Interviewer: The target is uncharacterized protein AF_1993 from Archaeoglobus fulgidus: NYYYEANYDKELVAYDEGVFNDRVHFTSELLGPGTYRIIAGGTGIVEDIEIIDRSGNVVAKHEDTTNLLYGSSNSFVVRVNYAPPNPGEEYEATIEIYRYVEK

The starting minibinder is: SKVVIVIIIEADSYYEAVRLLFEILGFALELARKLGIMVMYKIKVEDGTIEIEIFVEAEDPEVAREFAKKIEQLAREIADQMGVKVEIVIIVGEDPEEALELAERAYELARRLREE

Folding the sequences together gives this model.
């Protein structure tokens, strides 16, 4: 995590947050080719992080991580799906997406 | 056809491992552009290792295999030029979960033999 900041500039390209009590998702704008850090946070359950191509197809799904380092030679959209820890329980959800650029 | 390349990097310093990582990624993106193929990659950082899964989509499986060979050649060449001992395990396969399992098994065996 910290070591990537020492070698490369990092630019925040998407951020969202909220308080919910049901299933929700955050969806990014279309992101260009490159390497990204996707951080799903808060007190809710992160069910998955989906990668969606320009045509709207889910091309990758990541179910076991809340901090994903991902990249592509094509443009894509990130969608993060959240669920309450217990039915109807209020929770916080955040999404941060950074793009890595060479100095 | 789909090809998966799994690279596991373990180097003496995390700084050097990250340098090698971004050299590999930069080359992979440029090579994919030149070959007209699509690549996607996932990077996992745990316990002093960096694990790269590169997913290649190409109509011609020989193009995908050539891509994988060039990535392997580059990764080993840069590691040698850095003058740092690294464990690089590259497995090319069409099933990402199977390829990852094989890569992790190969890494553990290589690590165990090195400790002896």
């Amino acid at each position: 995590n910290y070591y990537y900041e020492a070698n490369y500039d990092k630019e925040l390209v998407a951020y969202d947050e909220g308080v919910f009590n049901d299933r929700v998702h955050f969806t990014s704008e279309l992101l260009g080719p490159g390497t990204y850090r996707i951080i799903a946070g808060g007190t809710g359950i992160v069910e998955d992080i989906e990668i969606i191509d320009r045509s709207g197809n889910v091309v990758a799904k990541h179910e076991d991580t809340t901090n994903l380092l991902y990249g592509s030679s094509n443009s894509f959209v990130v969608r993060v799906n959240y669920a309450p820890p217990n039915p109807g329980e209020e929770y916080e959800a955040t999404i941060e997406i950074y793009r890595y650029v060479e100095k | 056809s789909k090809v998966v390349i799994v690279i596991i990097i373990e180097a003496d310093s995390y700084y050097e491992a990250v340098r090698l990582l971004f050299e590999i990624l930069g080359f992979a993106l440029e090579l994919a552009r030149k070959l007209g193929i699509m690549v996607m990659y996932k990077i996992k950082v745990e316990d002093g290792t960096i694990e790269i899964e590169i997913f290649v989509e190409a109509e011609d499986p020989e193009v995908a295999r050539e891509f994988a060979k060039k990535i392997e050649q580059l990764a080993r060449e840069i590691a040698d030029q850095m003058g740092v001992k690294v464990e690089i395990v590259i497995i090319v396969g069409e099933d990402p979960e199977e390829a990852l399992e094989l890569a992790e098994r190969a890494y553990e065996l290589a690590r165990r033999l090195r400790e002896e």

Every structure and binding effect discussed here is computed rather than measured.

What does Phe22Leu do to the binder?

Designer: It makes binding far less likely, by the model. On the binder's first helix, Phe22 nestles among target Tyr4, Tyr8 and Tyr100. With leucine, no reliable pose emerges, suggesting that this aromatic cluster needs the larger, flat ring.

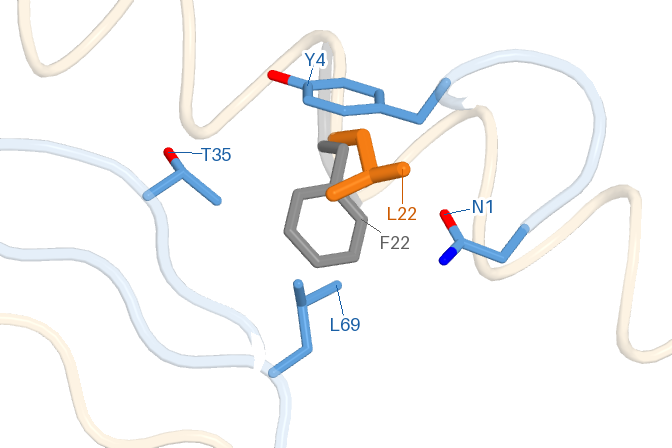
Phe22Leu near target Asn1, Tyr4, Thr35 and Leu69, with the old binder overlaid on the new pose, the old side chain gray, the new orange and target residues blue. The close-ups each come from a single predicted structure, whose polar contacts are dashed; the text goes by what most predictions agree on, which may be fewer bonds.

Interviewer: What about Val39Ser?

Designer: The model rates it far less likely to bind than the start, which remains the incumbent. Val39, on the binder's second strand, hydrogen-bonds to target Ser73 through its backbone. Serine could too, yet the pose becomes uncertain. A branched, hydrophobic side chain may be needed to hold the strand in shape.

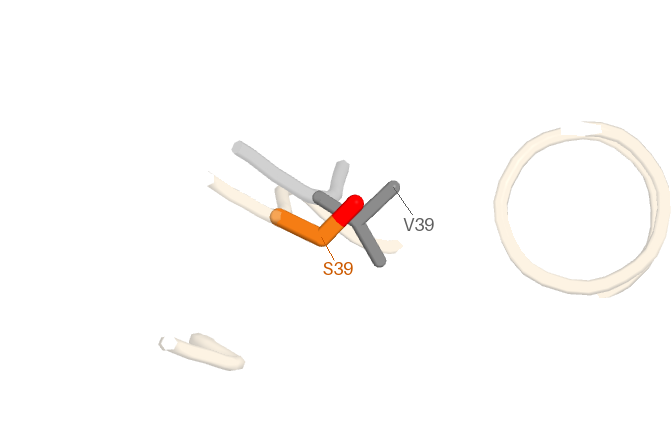
Val39Ser, with the old binder overlaid on the new pose and no target residue near enough to draw.

Interviewer: And Val39Ile?

Designer: That design is more likely to bind, by the model, and becomes the incumbent. The backbone keeps its bonds to target Ser73 and adds one to Ser72. Isoleucine, like valine and unlike serine, favors strands, and its extra bulk may seat this one better.

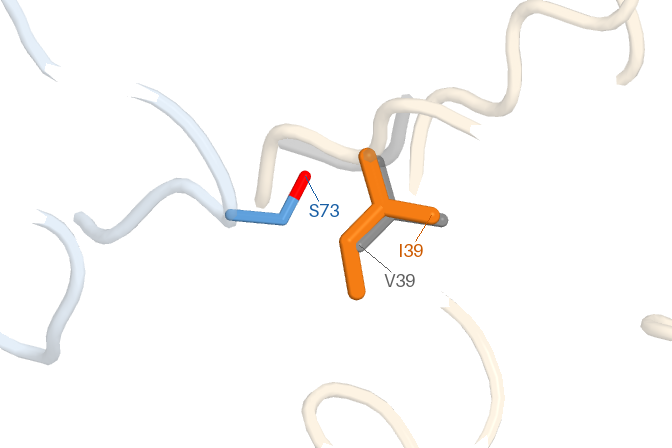
Val39Ile beside target Ser73.

Interviewer: How does Tyr15Gln/Tyr41Glu fare?

Designer: Binding is predicted to be far less likely. In the incumbent, helix residue Tyr15 touches target Ala6 and Asn7. Strand residue Tyr41 hydrogen-bonds to target Gly34, Thr35 and Gly71 and lies against Thr35, Gly71 and Ser72. Without these rings the binder has no dependable placement, though this round cannot apportion the blame.

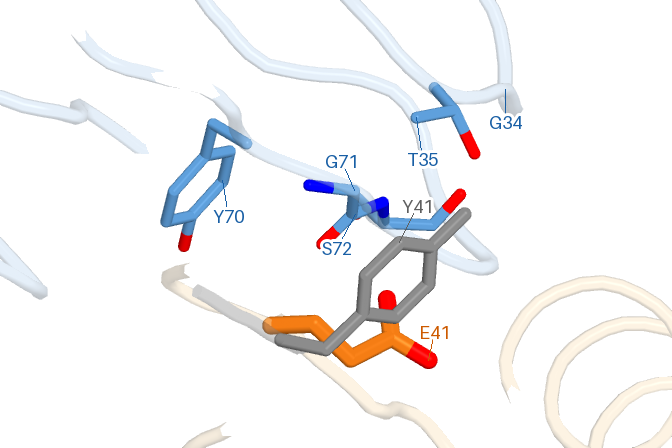
Tyr41Glu with target Gly34, Thr35, Tyr70, Gly71 and Ser72.

Interviewer: What happens with Arg19Tyr?

Designer: It is about as likely to bind, by the model, so arginine stays. This helix position has no steady contact until tyrosine reaches target Tyr4. The pose shifts and binder Tyr14 gains hydrogen bonds to target Tyr4 and Glu5, but the added contacts bring no evident benefit.

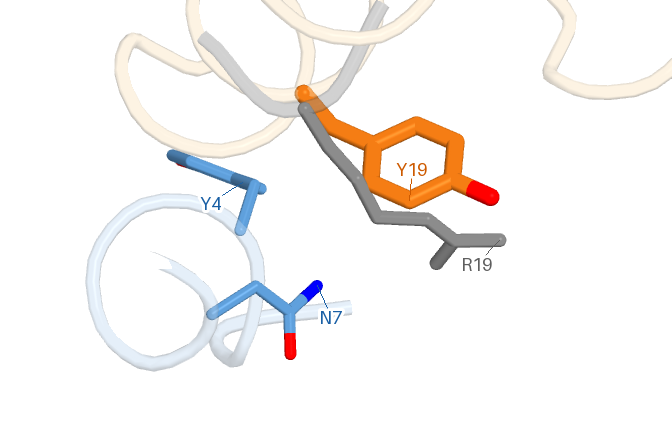
Arg19Tyr near target Tyr4 and Asn7.

Interviewer: And Gly26Arg/Met38Ile?

Designer: The model finds binding more likely, and both substitutions carry forward. Where glycine had no steady partner, Arg26 on the helix forms a salt bridge with target Glu102. Ile38 on the strand touches target Asn74, as methionine did. Meanwhile binder Glu23 nears the like-charged Glu102, and binder Lys42 loses target His62. The bridge or isoleucine's strand preference could outweigh those costs, but neither substitution is tested alone.

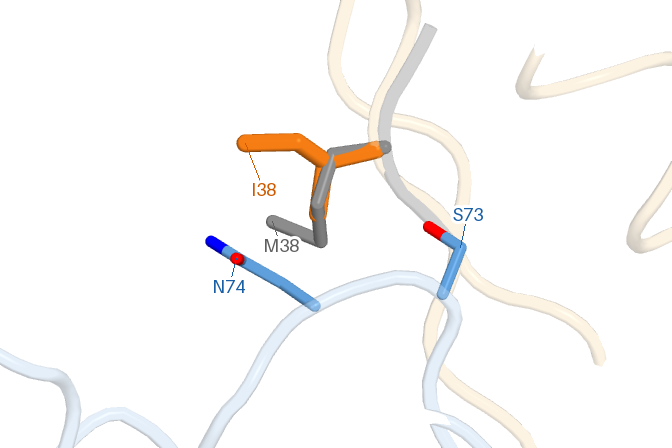
Met38Ile beside target Ser73 and Asn74.

Interviewer: What does Lys42His do?

Designer: It leaves the predicted likelihood of binding essentially unchanged, and the incumbent stands. This strand position trades contact with target Leu68 for contact with His62 and Tyr70, including a hydrogen bond to His62. The exchange appears even.

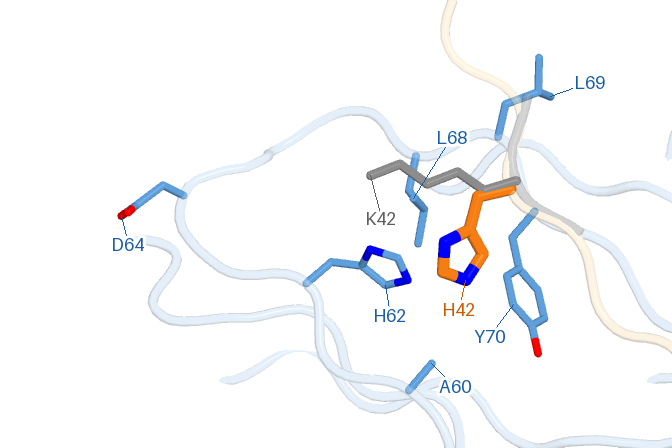
Lys42His among target residues including His62, Leu68 and Tyr70.

Interviewer: How about Val18Ile?

Designer: Binding is neither more nor less likely, by the model, so valine remains. From the helix, Val18 meets target Tyr4 and Tyr8, while isoleucine keeps only Tyr4. Neighboring helix contacts rearrange, perhaps compensating.

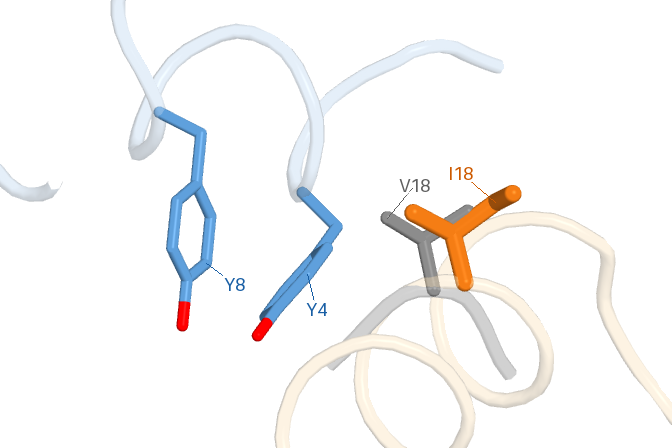
Val18Ile with target Tyr4 and Tyr8.

Interviewer: And Tyr14Ile?

Designer: This variant is predicted to be more likely to bind and takes over as incumbent. Tyrosine at this helix position touches only target Tyr3, whereas isoleucine reaches Tyr3 and Tyr4. Binder Tyr15 moves from target Asn7 to Tyr4, and binder Lys42 regains target His62. The compact hydrophobic side chain may let the helix settle against the target's tyrosine-rich loop.

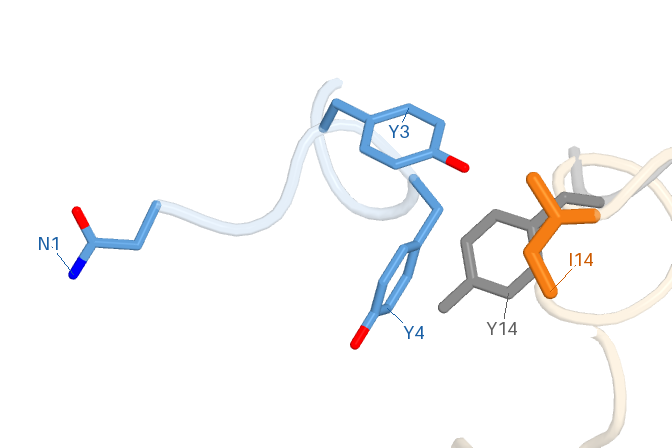
Tyr14Ile near target Asn1, Tyr3 and Tyr4.

Interviewer: What comes of Val45Met?

Designer: By the model, it is less likely to bind, and it is dropped. Either side chain reaches target Tyr4 from the strand, but with methionine, binder Ile14 loses Tyr4 and binder Tyr15 exchanges target Tyr3 and Tyr4 for Asn7. Although binder Phe22 picks up Tyr4, the longer side chain probably disturbs the loop's fit.

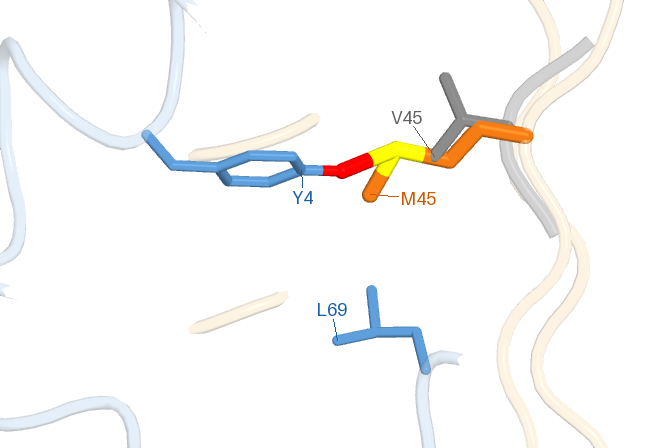
Val45Met with target Tyr4 and Leu69.

Interviewer: What about Arg19Val?

Designer: Binding becomes less likely in the model, so the incumbent holds. Arginine only grazes target Tyr8. Valine contacts target Tyr3 and Tyr4, but binder Ile14 loses both and binder Tyr15 loses Tyr3. As with tyrosine here, engaging the loop seems to rearrange the interface without improving it.

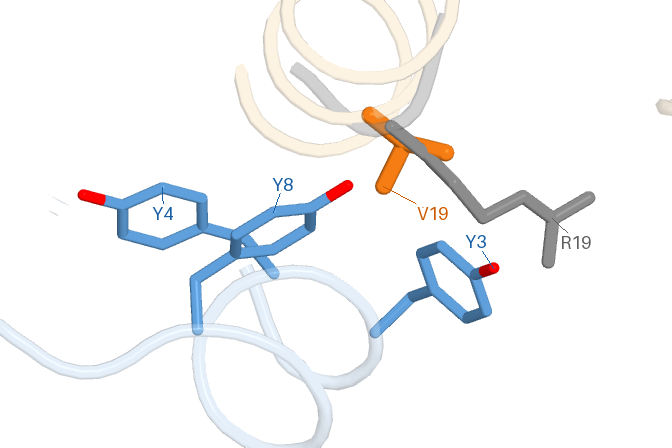
Arg19Val near target Tyr3, Tyr4 and Tyr8.

Interviewer: And Ile43Val?

Designer: The model judges it about equally likely to bind, and isoleucine is retained. Both residues pair backbones with target Leu69 and rest against it, which may be why the shorter side chain is tolerated despite some contacts lost elsewhere.

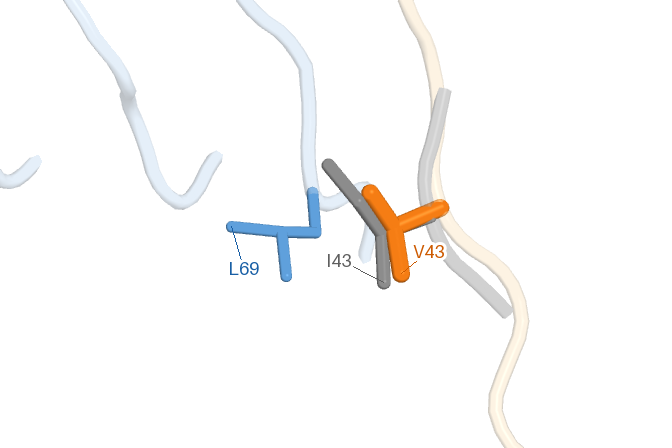
Ile43Val beside target Leu69.

Interviewer: How does Tyr41Gln turn out?

Designer: It is far less likely to bind, by the model, and is discarded. No trustworthy pose remains. Glutamine can form hydrogen bonds, but it presumably cannot replace a ring that covers target Thr35, Gly71 and Ser72 while its hydroxyl reaches toward Gly34 and Thr35. Losing this tyrosine could also account for the Tyr15Gln/Tyr41Glu round.

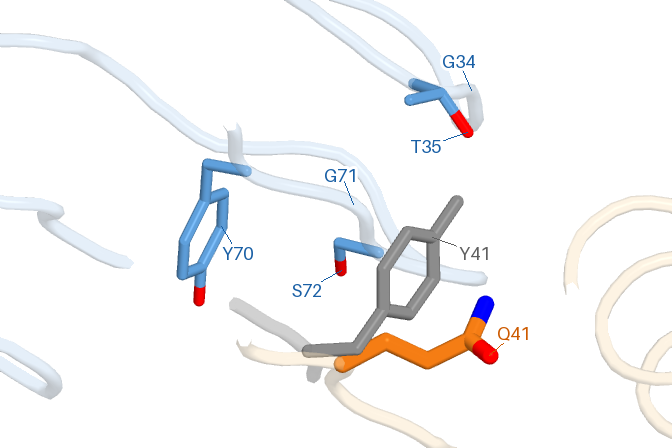
Tyr41Gln with target Gly34, Thr35, Tyr70, Gly71 and Ser72.

Interviewer: And Met40Val?

Designer: Predicted binding is slightly less likely, so methionine stays. It stretches from the strand to target Val59 and Tyr70. Valine touches target Ser72 instead, and binder Lys42 loses target His62. Reach may matter more here than strand preference.

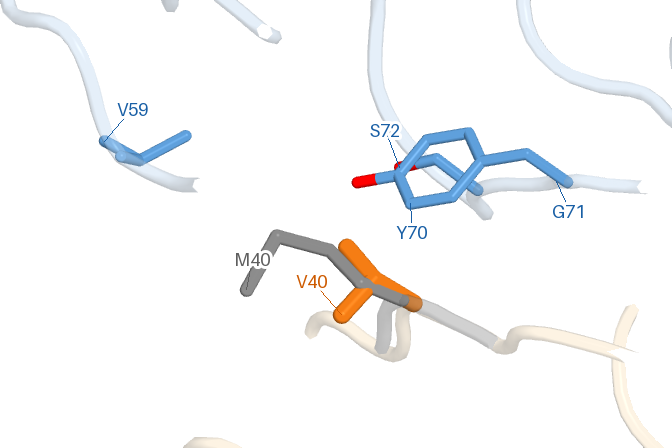
Met40Val with target Val59, Tyr70, Gly71 and Ser72.

Interviewer: Which design is best overall?

Designer: The one carrying Tyr14Ile/Gly26Arg/Met38Ile/Val39Ile, which the model finds far more likely to bind than the start, with a confidently predicted interface. Its sequence is: SKVVIVIIIEADSIYEAVRLLFEILRFALELARKLGIIIMYKIKVEDGTIEIEIFVEAEDPEVAREFAKKIEQLAREIADQMGVKVEIVIIVGEDPEEALELAERAYELARRLREE

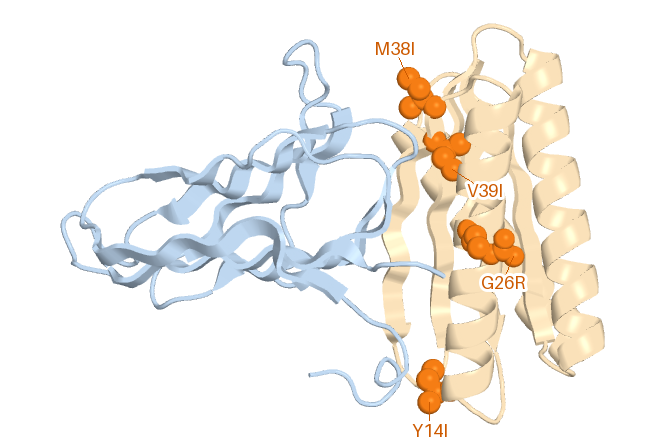
The final complex, with the target pale blue, the binder pale orange and side chains that differ from the start as orange spheres.

Interviewer: What does this target want from a binder?

Designer: The predictions favor a strand whose backbone at positions 39, 41 and 43 pairs with target Ser73, Gly71 and Leu69. On that strand they prefer isoleucine at 39, a long hydrophobic side chain at 40, tyrosine at 41, isoleucine or valine at 43, and compact valine at 45. Position 42 accepts lysine or histidine.

They also favor a helix presenting Ile14, Tyr15, Val18 and aromatic Phe22 to target Tyr3, Tyr4, Tyr8 and Tyr100. Binder Arg26, facing target Glu102, and Ile38 are supported only as a pair.

Above all, avoid losing the binder's rings at 22 and 41 or putting serine at 39. Be wary, too, of substitutions at 19 or 45 that cost Ile14 and Tyr15 their hold on the target's tyrosines.